The target was a CDI immunity protein domain-containing protein from Pseudobutyrivibrio, possibly represented by a single domain, and the binder was a nanobody.

Target sequence: MDLLQELLFLVFQVDGKLDTTAMLRLADNKAAGIEGITCSYNPDDEDYRDGYVTIDYWLGIEDETQYIEKEKFYNALSKLCDKHLEINPEDGEKIRKYLYKIKNDLKI

Starting nanobody: QVQLQESGGGLVQPGGSLRLSCAASGDVSSIDLMGWYRQSPGKQRELVATISNSGRTLHVYSVKGRFTISRENAKNAWYLQMNSLKPEDTGVYYCHALLGFFGSSWGQGTQVTVSS

Modelled complex:
Amino acid sequence: MDLLQELLFLVFQVDGKLDTTAMLRLADNKAAGIEGITCSYNPDDEDYRDGYVTIDYWLGIEDETQYIEKEKFYNALSKLCDKHLEINPEDGEKIRKYLYKIKNDLKI
Amino acid sequence: QVQLQESGGGLVQPGGSLRLSCAASGDVSSIDLMGWYRQSPGKQRELVATISNSGRTLHVYSVKGRFTISRENAKNAWYLQMNSLKPEDTGVYYCHALLGFFGSSWGQGTQVTVSS
Repeated sequence: MDLLQELLFLVFQVDGKLDTTAMLRLADNKAAGIEGITCSYNPDDEDYRDGYVTIDYWLGIEDETQYIEKEKFYNALSKLCDKHLEINPEDGEKIRKYLYKIKNDLKI
Repeated sequence: QVQLQESGGGLVQPGGSLRLSCAASGDVSSIDLMGWYRQSPGKQRELVATISNSGRTLHVYSVKGRFTISRENAKNAWYLQMNSLKPEDTGVYYCHALLGFFGSSWGQGTQVTVSS
């Protein structure tokens, strides 16, 4: 499991399962997070960089910001959703709706 | 399959310390990420800290600087050292093993109570 996969799992899970409420927050606000990890492509955020999603996270004693290309972020999020849908196909309509909104807002 | 057993909970005064242990058995090599979660009555389990296979740790803001997650590979054991405990740290603490996004294994939980 690479770092991006780990961070997205932590942000978009509750109780070890995909958190569709967190996906709604991302779709609505262009940002989502938990205590210690935040993802954002909101132009109003301080560290916004056009063409990228920022992921701010805290590792041990230091804070880190990563700039992830929009397509890489979307593909990783979509893969996480696909893994969830293998077990919970009933969530498909809701998840596809959120992914569509996110993709449009990312302009990809 | 992975089985997890927590220990080390108890009653402690504010400012005190506890060390929680999580022993894993079964297919331990399948674990991608270990974590500690806590649950207050009427709430969902919330993340406290994680440690990856590479040793990368994350601690949530409310515990950063007070709690430290660690592991001892030789014993298939993970620990949560909890210092400077506060009443708001009261809850049931669970260790969690992530098994390739398709599985979660949870321990039974250990009670931590911080009161004067």

The site combined the target's N-terminal helix with neighbouring loops, strands and a later helix. At the start, the binder's CDR1 and CDR3 met Met1, Gln5, Glu6, Phe9 and Lys83; CDR2 covered Leu3, Glu6, Leu10, Ile37 and Leu59; and the framework reached the loops around Asp15 and Glu35. Residues were numbered sequentially along each chain, not by an antibody scheme.

All structures and binding outcomes here were computed predictions, and none was measured in an assay. Each mutant was built on and compared with the best design so far, called the reference, and its edits were carried forward only if it improved on it.

The first mutant, serine 52 to histidine, leucine 58 to serine and leucine 98 to phenylalanine, was predicted to bind far worse. In the binder's CDR2, Ser52 had grazed target Glu6 and Leu58 had rested on target Ile37, while Leu98 in CDR3 had covered target Met1 and Phe9. No reliable pose emerged. Lost hydrophobic surface at 58 or crowding by the new rings may have contributed.

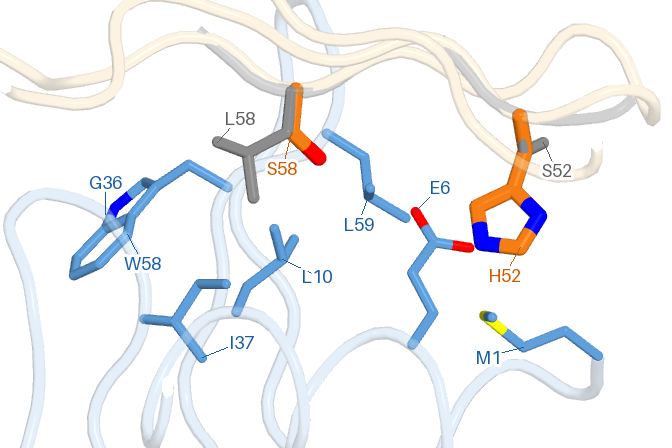
Leucine 58 to serine and serine 52 to histidine, overlaid on the reference pose near target Glu6 and Ile37, with old side chains gray, new ones orange and target residues blue. Throughout, dashed lines are the polar contacts of just the one model drawn; the text follows the consensus of the predictions, so the two can differ.

Threonine 57 to isoleucine with leucine 58 to tyrosine, both in CDR2, performed far worse than the reference in the prediction. Binder Thr57 had only brushed target Leu59 and Gly60, beside the contact of Leu58 with target Ile37. Both replacements could in principle pack on such a surface, but the complex was too uncertain to show why the pair fared badly.

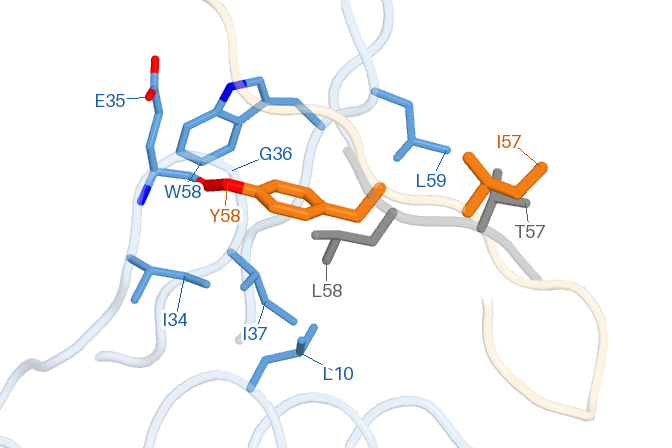
Leucine 58 to tyrosine and threonine 57 to isoleucine, near target Ile34, Ile37 and Leu59.

With arginine 56 to tyrosine, threonine 57 to serine and phenylalanine 101 to valine, the nanobody was expected to be a looser partner. Arg56 in CDR2 had packed against target Leu3 and Leu59 and formed a salt bridge with Glu6; tyrosine kept no consistent contact, and Ser57 merely skimmed target Leu59. In CDR3, the smaller Val101 left target Met1 and Gln5 for Lys83. The framework also lost its contact with target Val14 and a backbone hydrogen bond to Glu35.

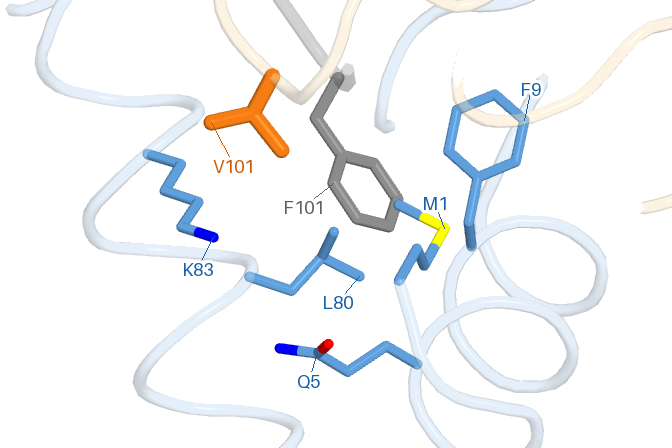
Phenylalanine 101 to valine, near target Met1, Gln5 and Lys83.

After arginine 56 to phenylalanine and phenylalanine 102 to tyrosine, the modelled interaction lost much of its strength. The binder could not be placed with confidence. Phenylalanine had no polar group to offer target Glu6, while the CDR3 edit added a hydroxyl to a ring that had lain against target Lys83. Either could have been costly.

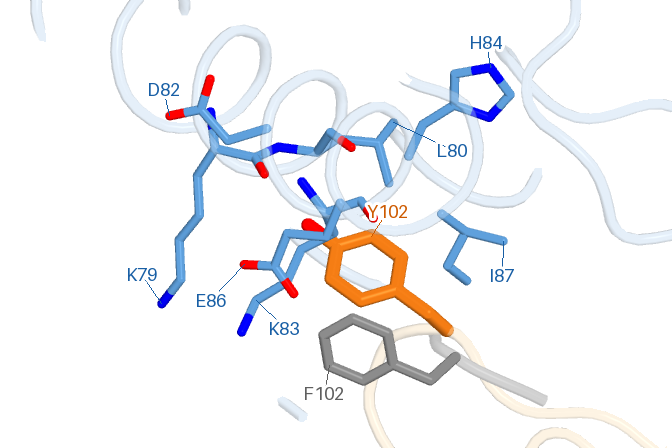
Phenylalanine 102 to tyrosine, overlaid on the reference pose near target Leu80, Lys83 and His84.

The mutant combining leucine 33 to arginine and arginine 56 to leucine was predicted to bind much more weakly. Both binder positions had contacted target Glu6, Leu33 from CDR1 and Arg56 from CDR2. Moving the positive charge from one loop to the other yielded no dependable pose, suggesting that a charge near Glu6 was not sufficient.

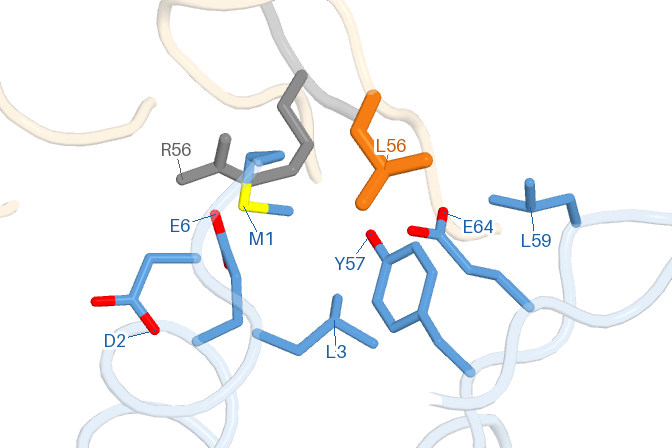
Arginine 56 to leucine, near target Leu3, Glu6 and Leu59.

Leucine 98 to phenylalanine with phenylalanine 101 to histidine fell below the reference in predicted performance. These CDR3 residues had shared target Met1, with Leu98 also on Phe9 and Phe101 on Gln5. The pose became uncertain, perhaps because a bulkier residue at 98 and a more polar ring at 101 fitted this largely nonpolar patch less well.

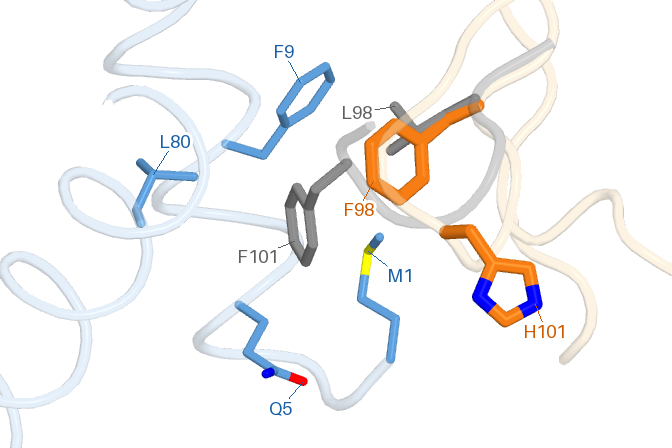
Phenylalanine 101 to histidine and leucine 98 to phenylalanine, overlaid on the reference pose near target Met1, Gln5 and Phe9.

Introducing leucine 33 to aspartate and threonine 57 to leucine made the nanobody a far looser predicted partner, without a settled binding mode. Aspartate put a negative charge where binder Leu33 had touched target Glu6, so repulsion was plausible. The edit at 57, which had made only glancing contact, could not be assessed separately.

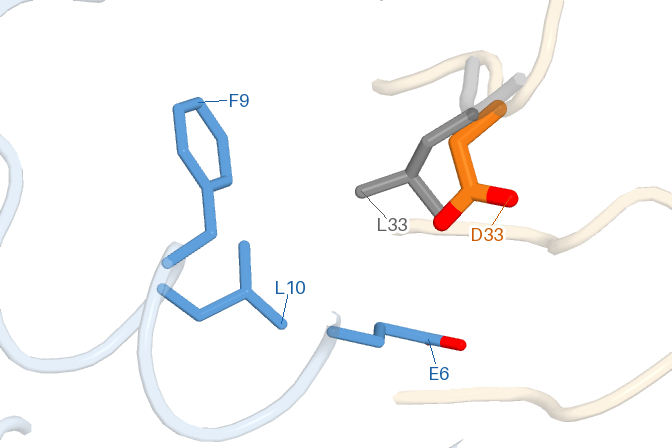
Leucine 33 to aspartate, overlaid on the reference pose near target Glu6, Phe9 and Leu10.

The computed interaction weakened greatly with leucine 33 to arginine and phenylalanine 102 to leucine. Arginine again replaced the nonpolar contact with target Glu6, and CDR3 lost the ring that had met target Lys83. No credible pose resulted. Charges of both signs at binder position 33 had now accompanied large losses, though never as lone edits.

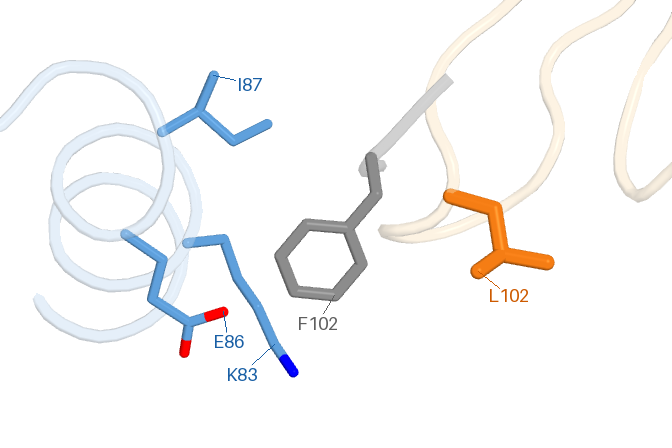
Phenylalanine 102 to leucine, overlaid on the reference pose near target Lys83, Glu86 and Ile87.

Threonine 50 to isoleucine with histidine 59 to asparagine gave weaker predicted binding. In CDR2, Thr50 had sat against target Leu10, and His59 had scarcely reached target Trp58. Isoleucine would ordinarily suit a leucine neighbour, and with the pose unresolved, the contacts did not explain the decline.

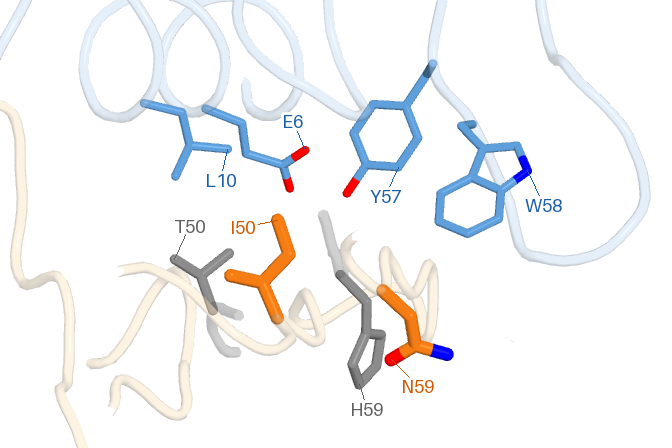
Threonine 50 to isoleucine and histidine 59 to asparagine, near target Leu10 and Trp58.

The mutant carrying leucine 58 to tyrosine, phenylalanine 101 to leucine and serine 104 to glycine outperformed the reference in the prediction and replaced it. Where binder Leu58 had met only target Ile37, tyrosine spread over Leu10, Ile34, Ile37 and Leu59 and hydrogen-bonded to the Glu35 backbone. Its ring and hydroxyl appeared to suit a hydrophobic patch with a polar rim. Leu101 kept target Gln5 and exchanged Met1 for Lys79, Leu80 and Lys83, while Gly104 gave up a faint touch on target Gly16.

Elsewhere, binder Tyr37 reached target Asp15 and binder Phe102 reached Gly16, although some framework contacts with target Val14 and Glu35 disappeared. No single edit could be credited, and the earlier loss with Tyr58 alongside Ile57 showed that the accompanying edits mattered.

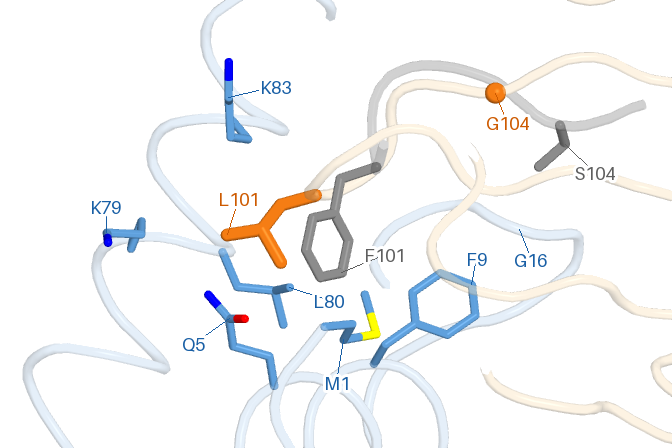
Phenylalanine 101 to leucine and serine 104 to glycine, near target Gln5, Gly16, Leu80 and Lys83.

Given leucine 33 to glycine and tyrosine 58 to valine, the binder was expected to hold the target far more loosely. Glycine removed the side chain that now covered target Glu6 and Phe9, and valine lacked both the reach of tyrosine and its hydroxyl for the target's Glu35 backbone. The absence of a trustworthy pose was consistent with packing lost in both loops.

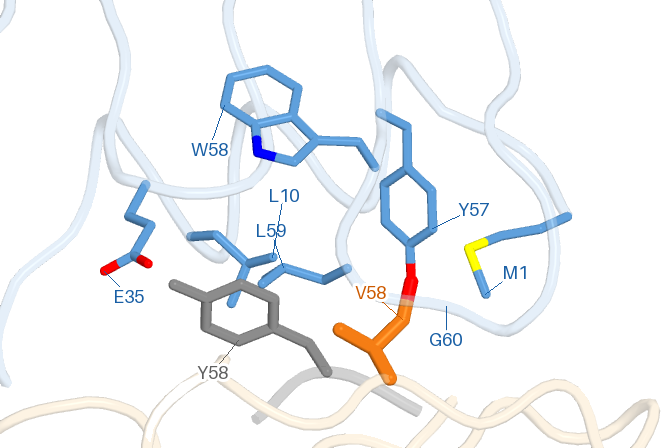
Tyrosine 58 to valine, near target Leu10, Glu35 and Leu59.

With threonine 50 to methionine and threonine 57 to arginine, the predicted interaction lost considerable strength. Binder Met50 kept target Leu10 and added Phe9, whereas Arg57 only grazed target Trp58, Leu59 and Gly60. Binder Arg56 and Tyr58 gained contact with target Tyr57. In the framework, however, Tyr37 lost a hydrogen bond to target Gln13, and both Tyr37 and Arg45 stopped packing against Asp15. The longer CDR2 side chains may have shifted the binder at the expense of that edge.

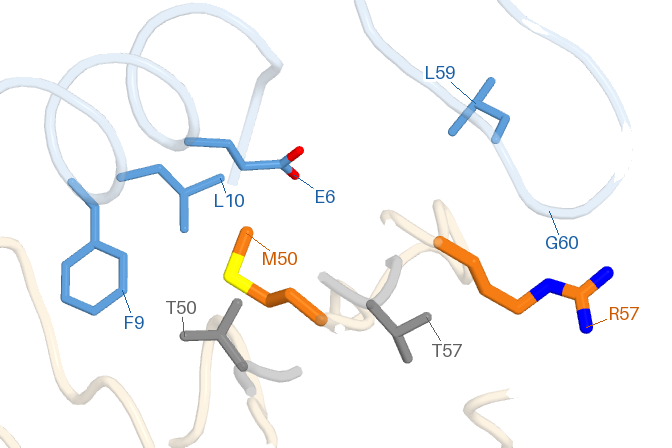
Threonine 50 to methionine and threonine 57 to arginine, near target Phe9, Leu10, Leu59 and Gly60.

The mutant with arginine 56 to serine and leucine 101 to glutamate was modelled as binding far worse, and its placement was unreliable. Serine was probably too short to replace the contacts of Arg56 with target Leu3, Glu6 and the Met1 backbone. Glutamate might have paired with target Lys79 or Lys83, but it also brought a charge to a position that had packed against Leu80.

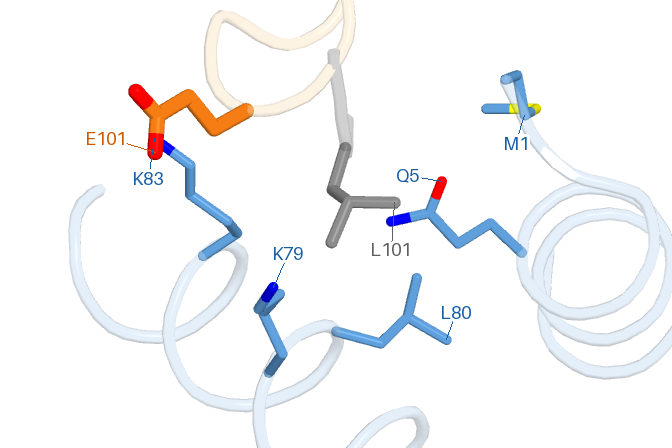
Leucine 101 to glutamate, overlaid on the reference pose near target Lys79, Leu80 and Lys83.

Tyrosine 58 to histidine with leucine 101 to phenylalanine performed far below the reference by prediction, with no well-defined complex. The CDR3 edit restored the starting residue near target Gln5. Histidine, shorter and more polar than tyrosine, may have been unable to cover the patch around target Ile37 while reaching the Glu35 backbone.

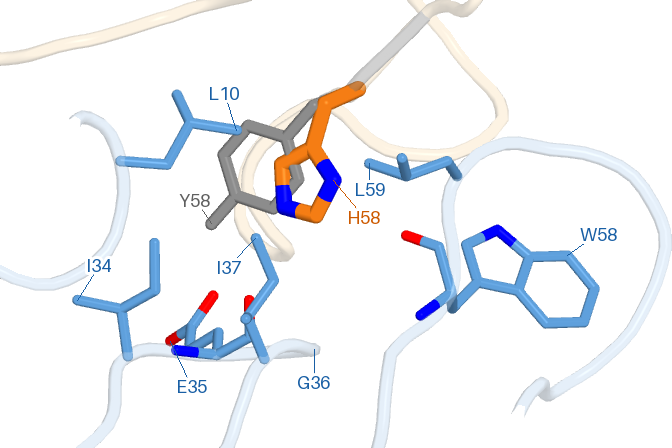
Tyrosine 58 to histidine, overlaid on the reference pose near target Ile34, Glu35 and Ile37.

Serine 52 to aspartate, leucine 98 to methionine and leucine 101 to lysine together produced a much looser predicted partner. No pose was convincing, but the old contacts suggested repulsion at two places: binder Asp52 near target Glu6, and binder Lys101 near target Lys79 and Lys83. Methionine at 98 was a milder change against target Met1 and Phe9.

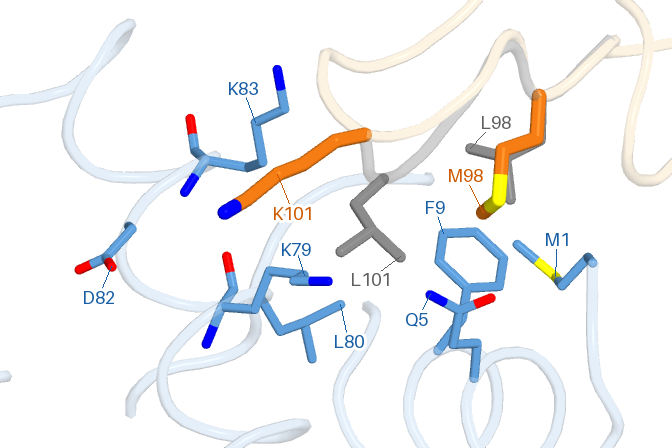
Leucine 101 to lysine and leucine 98 to methionine, overlaid on the reference pose near target Met1, Phe9, Lys79 and Lys83.

The interaction was computed to weaken sharply after arginine 56 to tyrosine, tyrosine 58 to glutamine and phenylalanine 102 to tyrosine. The pose was again indeterminate. Besides altering the CDR2 contacts with target Glu6 and Ile37, these edits added a hydroxyl to binder Phe102, which by now lay among target Phe9, Gln13, Gly16, Lys17, Leu18 and Leu80. That enclosed setting may have left little room for it.

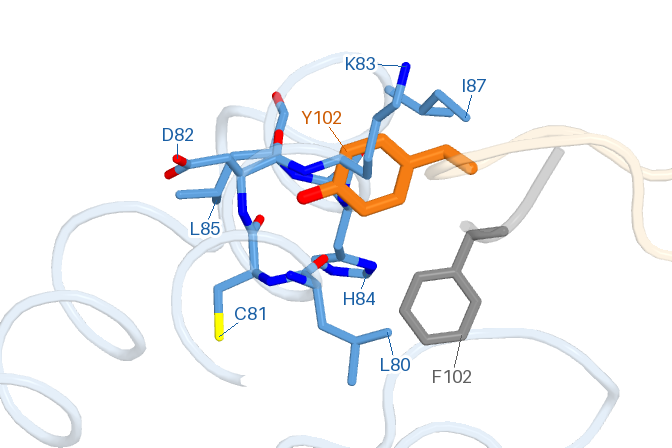
Phenylalanine 102 to tyrosine, overlaid on the reference pose near target Leu80, Lys83 and His84.

Aspartate 32 to glutamate with tyrosine 58 to histidine was predicted to bind far worse and gave no secure pose. The CDR1 edit lengthened a side chain touching target Met1 without changing its charge. As histidine at binder position 58 had now accompanied large losses with different partners, the loss of tyrosine's packing and hydrogen bond seemed the likelier cause.

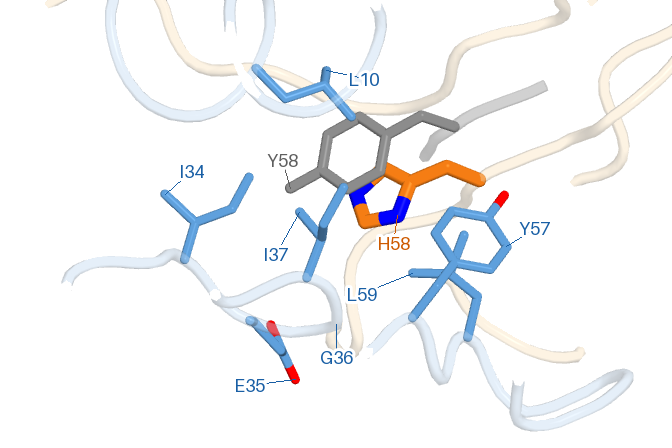
Tyrosine 58 to histidine, near target Leu10, Glu35, Ile37 and Leu59.

Arginine 56 to tryptophan with threonine 57 to tryptophan performed better in the prediction, and this mutant became the reference. Binder Trp56 gave up the salt bridge to target Glu6 and the hydrogen bond to the Met1 backbone, but hydrogen-bonded to Glu6 and packed against Leu3, Glu6, Leu10 and Leu59. An indole offers both a broad nonpolar face and an NH donor, which may explain the contrast with smaller replacements.

Where Thr57 had only skimmed target Leu59, Trp57 lay against target Gly60 and formed a backbone-to-backbone hydrogen bond with it. Binder Leu101 also gained target Met1, while Phe102 lost Gly16. The two tryptophans were not tested apart.

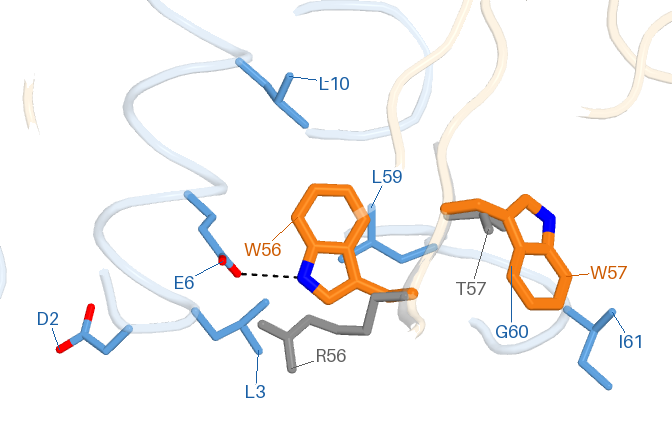
Arginine 56 to tryptophan and threonine 57 to tryptophan, near target Leu3, Glu6, Leu10, Leu59 and Gly60.

With leucine 101 to phenylalanine and glycine 104 to asparagine, the nanobody was expected to be a tighter partner, and both CDR3 edits were kept. Phe101 retained the leucine's contacts with target Met1, Gln5, Lys79, Leu80 and Lys83 and added Phe9. Unlike glycine, Asn104 engaged target Gly16, packing against it and hydrogen-bonding to its backbone, and binder Phe102 regained that residue too. The larger ring and the new amide could each have helped.

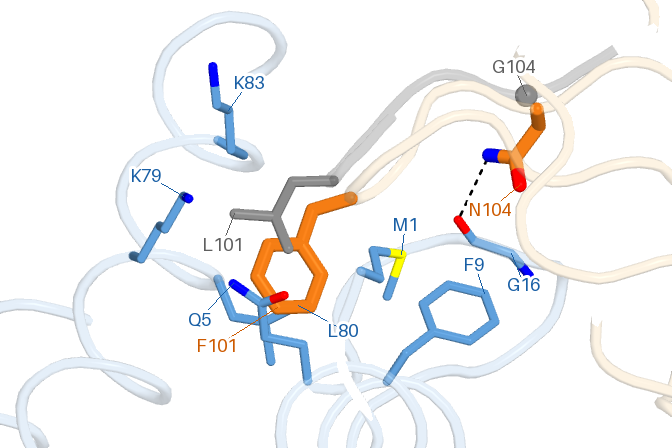
Leucine 101 to phenylalanine and glycine 104 to asparagine, near target Phe9, Gly16, Leu80 and Lys83.

This mutant was the best design overall, with a confidently modelled interface and far better predicted binding than the start. It differed from the starting nanobody by Trp56, Trp57, Tyr58 and Asn104, position 101 having returned to phenylalanine.

Final sequence: QVQLQESGGGLVQPGGSLRLSCAASGDVSSIDLMGWYRQSPGKQRELVATISNSGWWYHVYSVKGRFTISRENAKNAWYLQMNSLKPEDTGVYYCHALLGFFGNSWGQGTQVTVSS

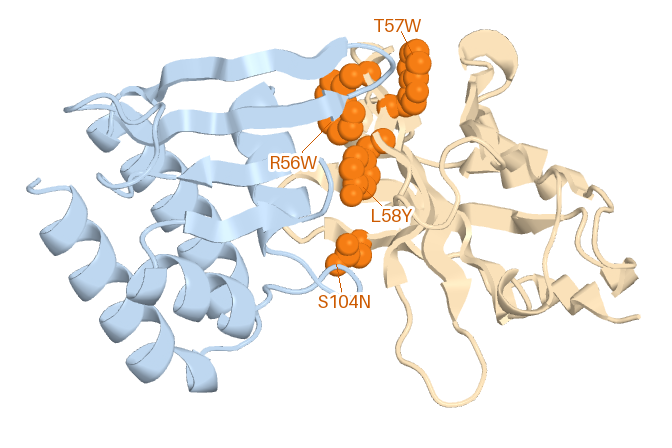
The whole final complex, with the target pale blue, the binder pale orange and side chains that differ from the start as orange spheres.

Taken together, the predictions favored large aromatic side chains in CDR2 that combined packing with hydrogen bonds: Trp56 over target Leu3, Glu6, Leu10 and Leu59, Trp57 against Gly60 and Ile61, and Tyr58 between Ile34, Ile37, Leu59 and the Glu35 backbone. In CDR3 they favored hydrophobic residues, with Leu98, Phe101 and Phe102 around target Phe9 and the phenylalanines extending to Leu80 and Lys83, along with an amide at 104 for the Gly16 backbone. The best design also retained binder Asp32 on target Met1, Leu33 on Glu6 and Phe9, and Thr50 on Leu10. Its framework held the edges, through Tyr37, Arg45 and Trp106 at target Asp15 and Tyr61 at target Glu35.

The predictions disfavored mutants with a charge or glycine at binder position 33, a smaller replacement for arginine at 56, a residue smaller than tyrosine in its place at 58, a charge at 101, or tyrosine or leucine at 102. Because every mutant carried several edits, these preferences remained inferences from combinations.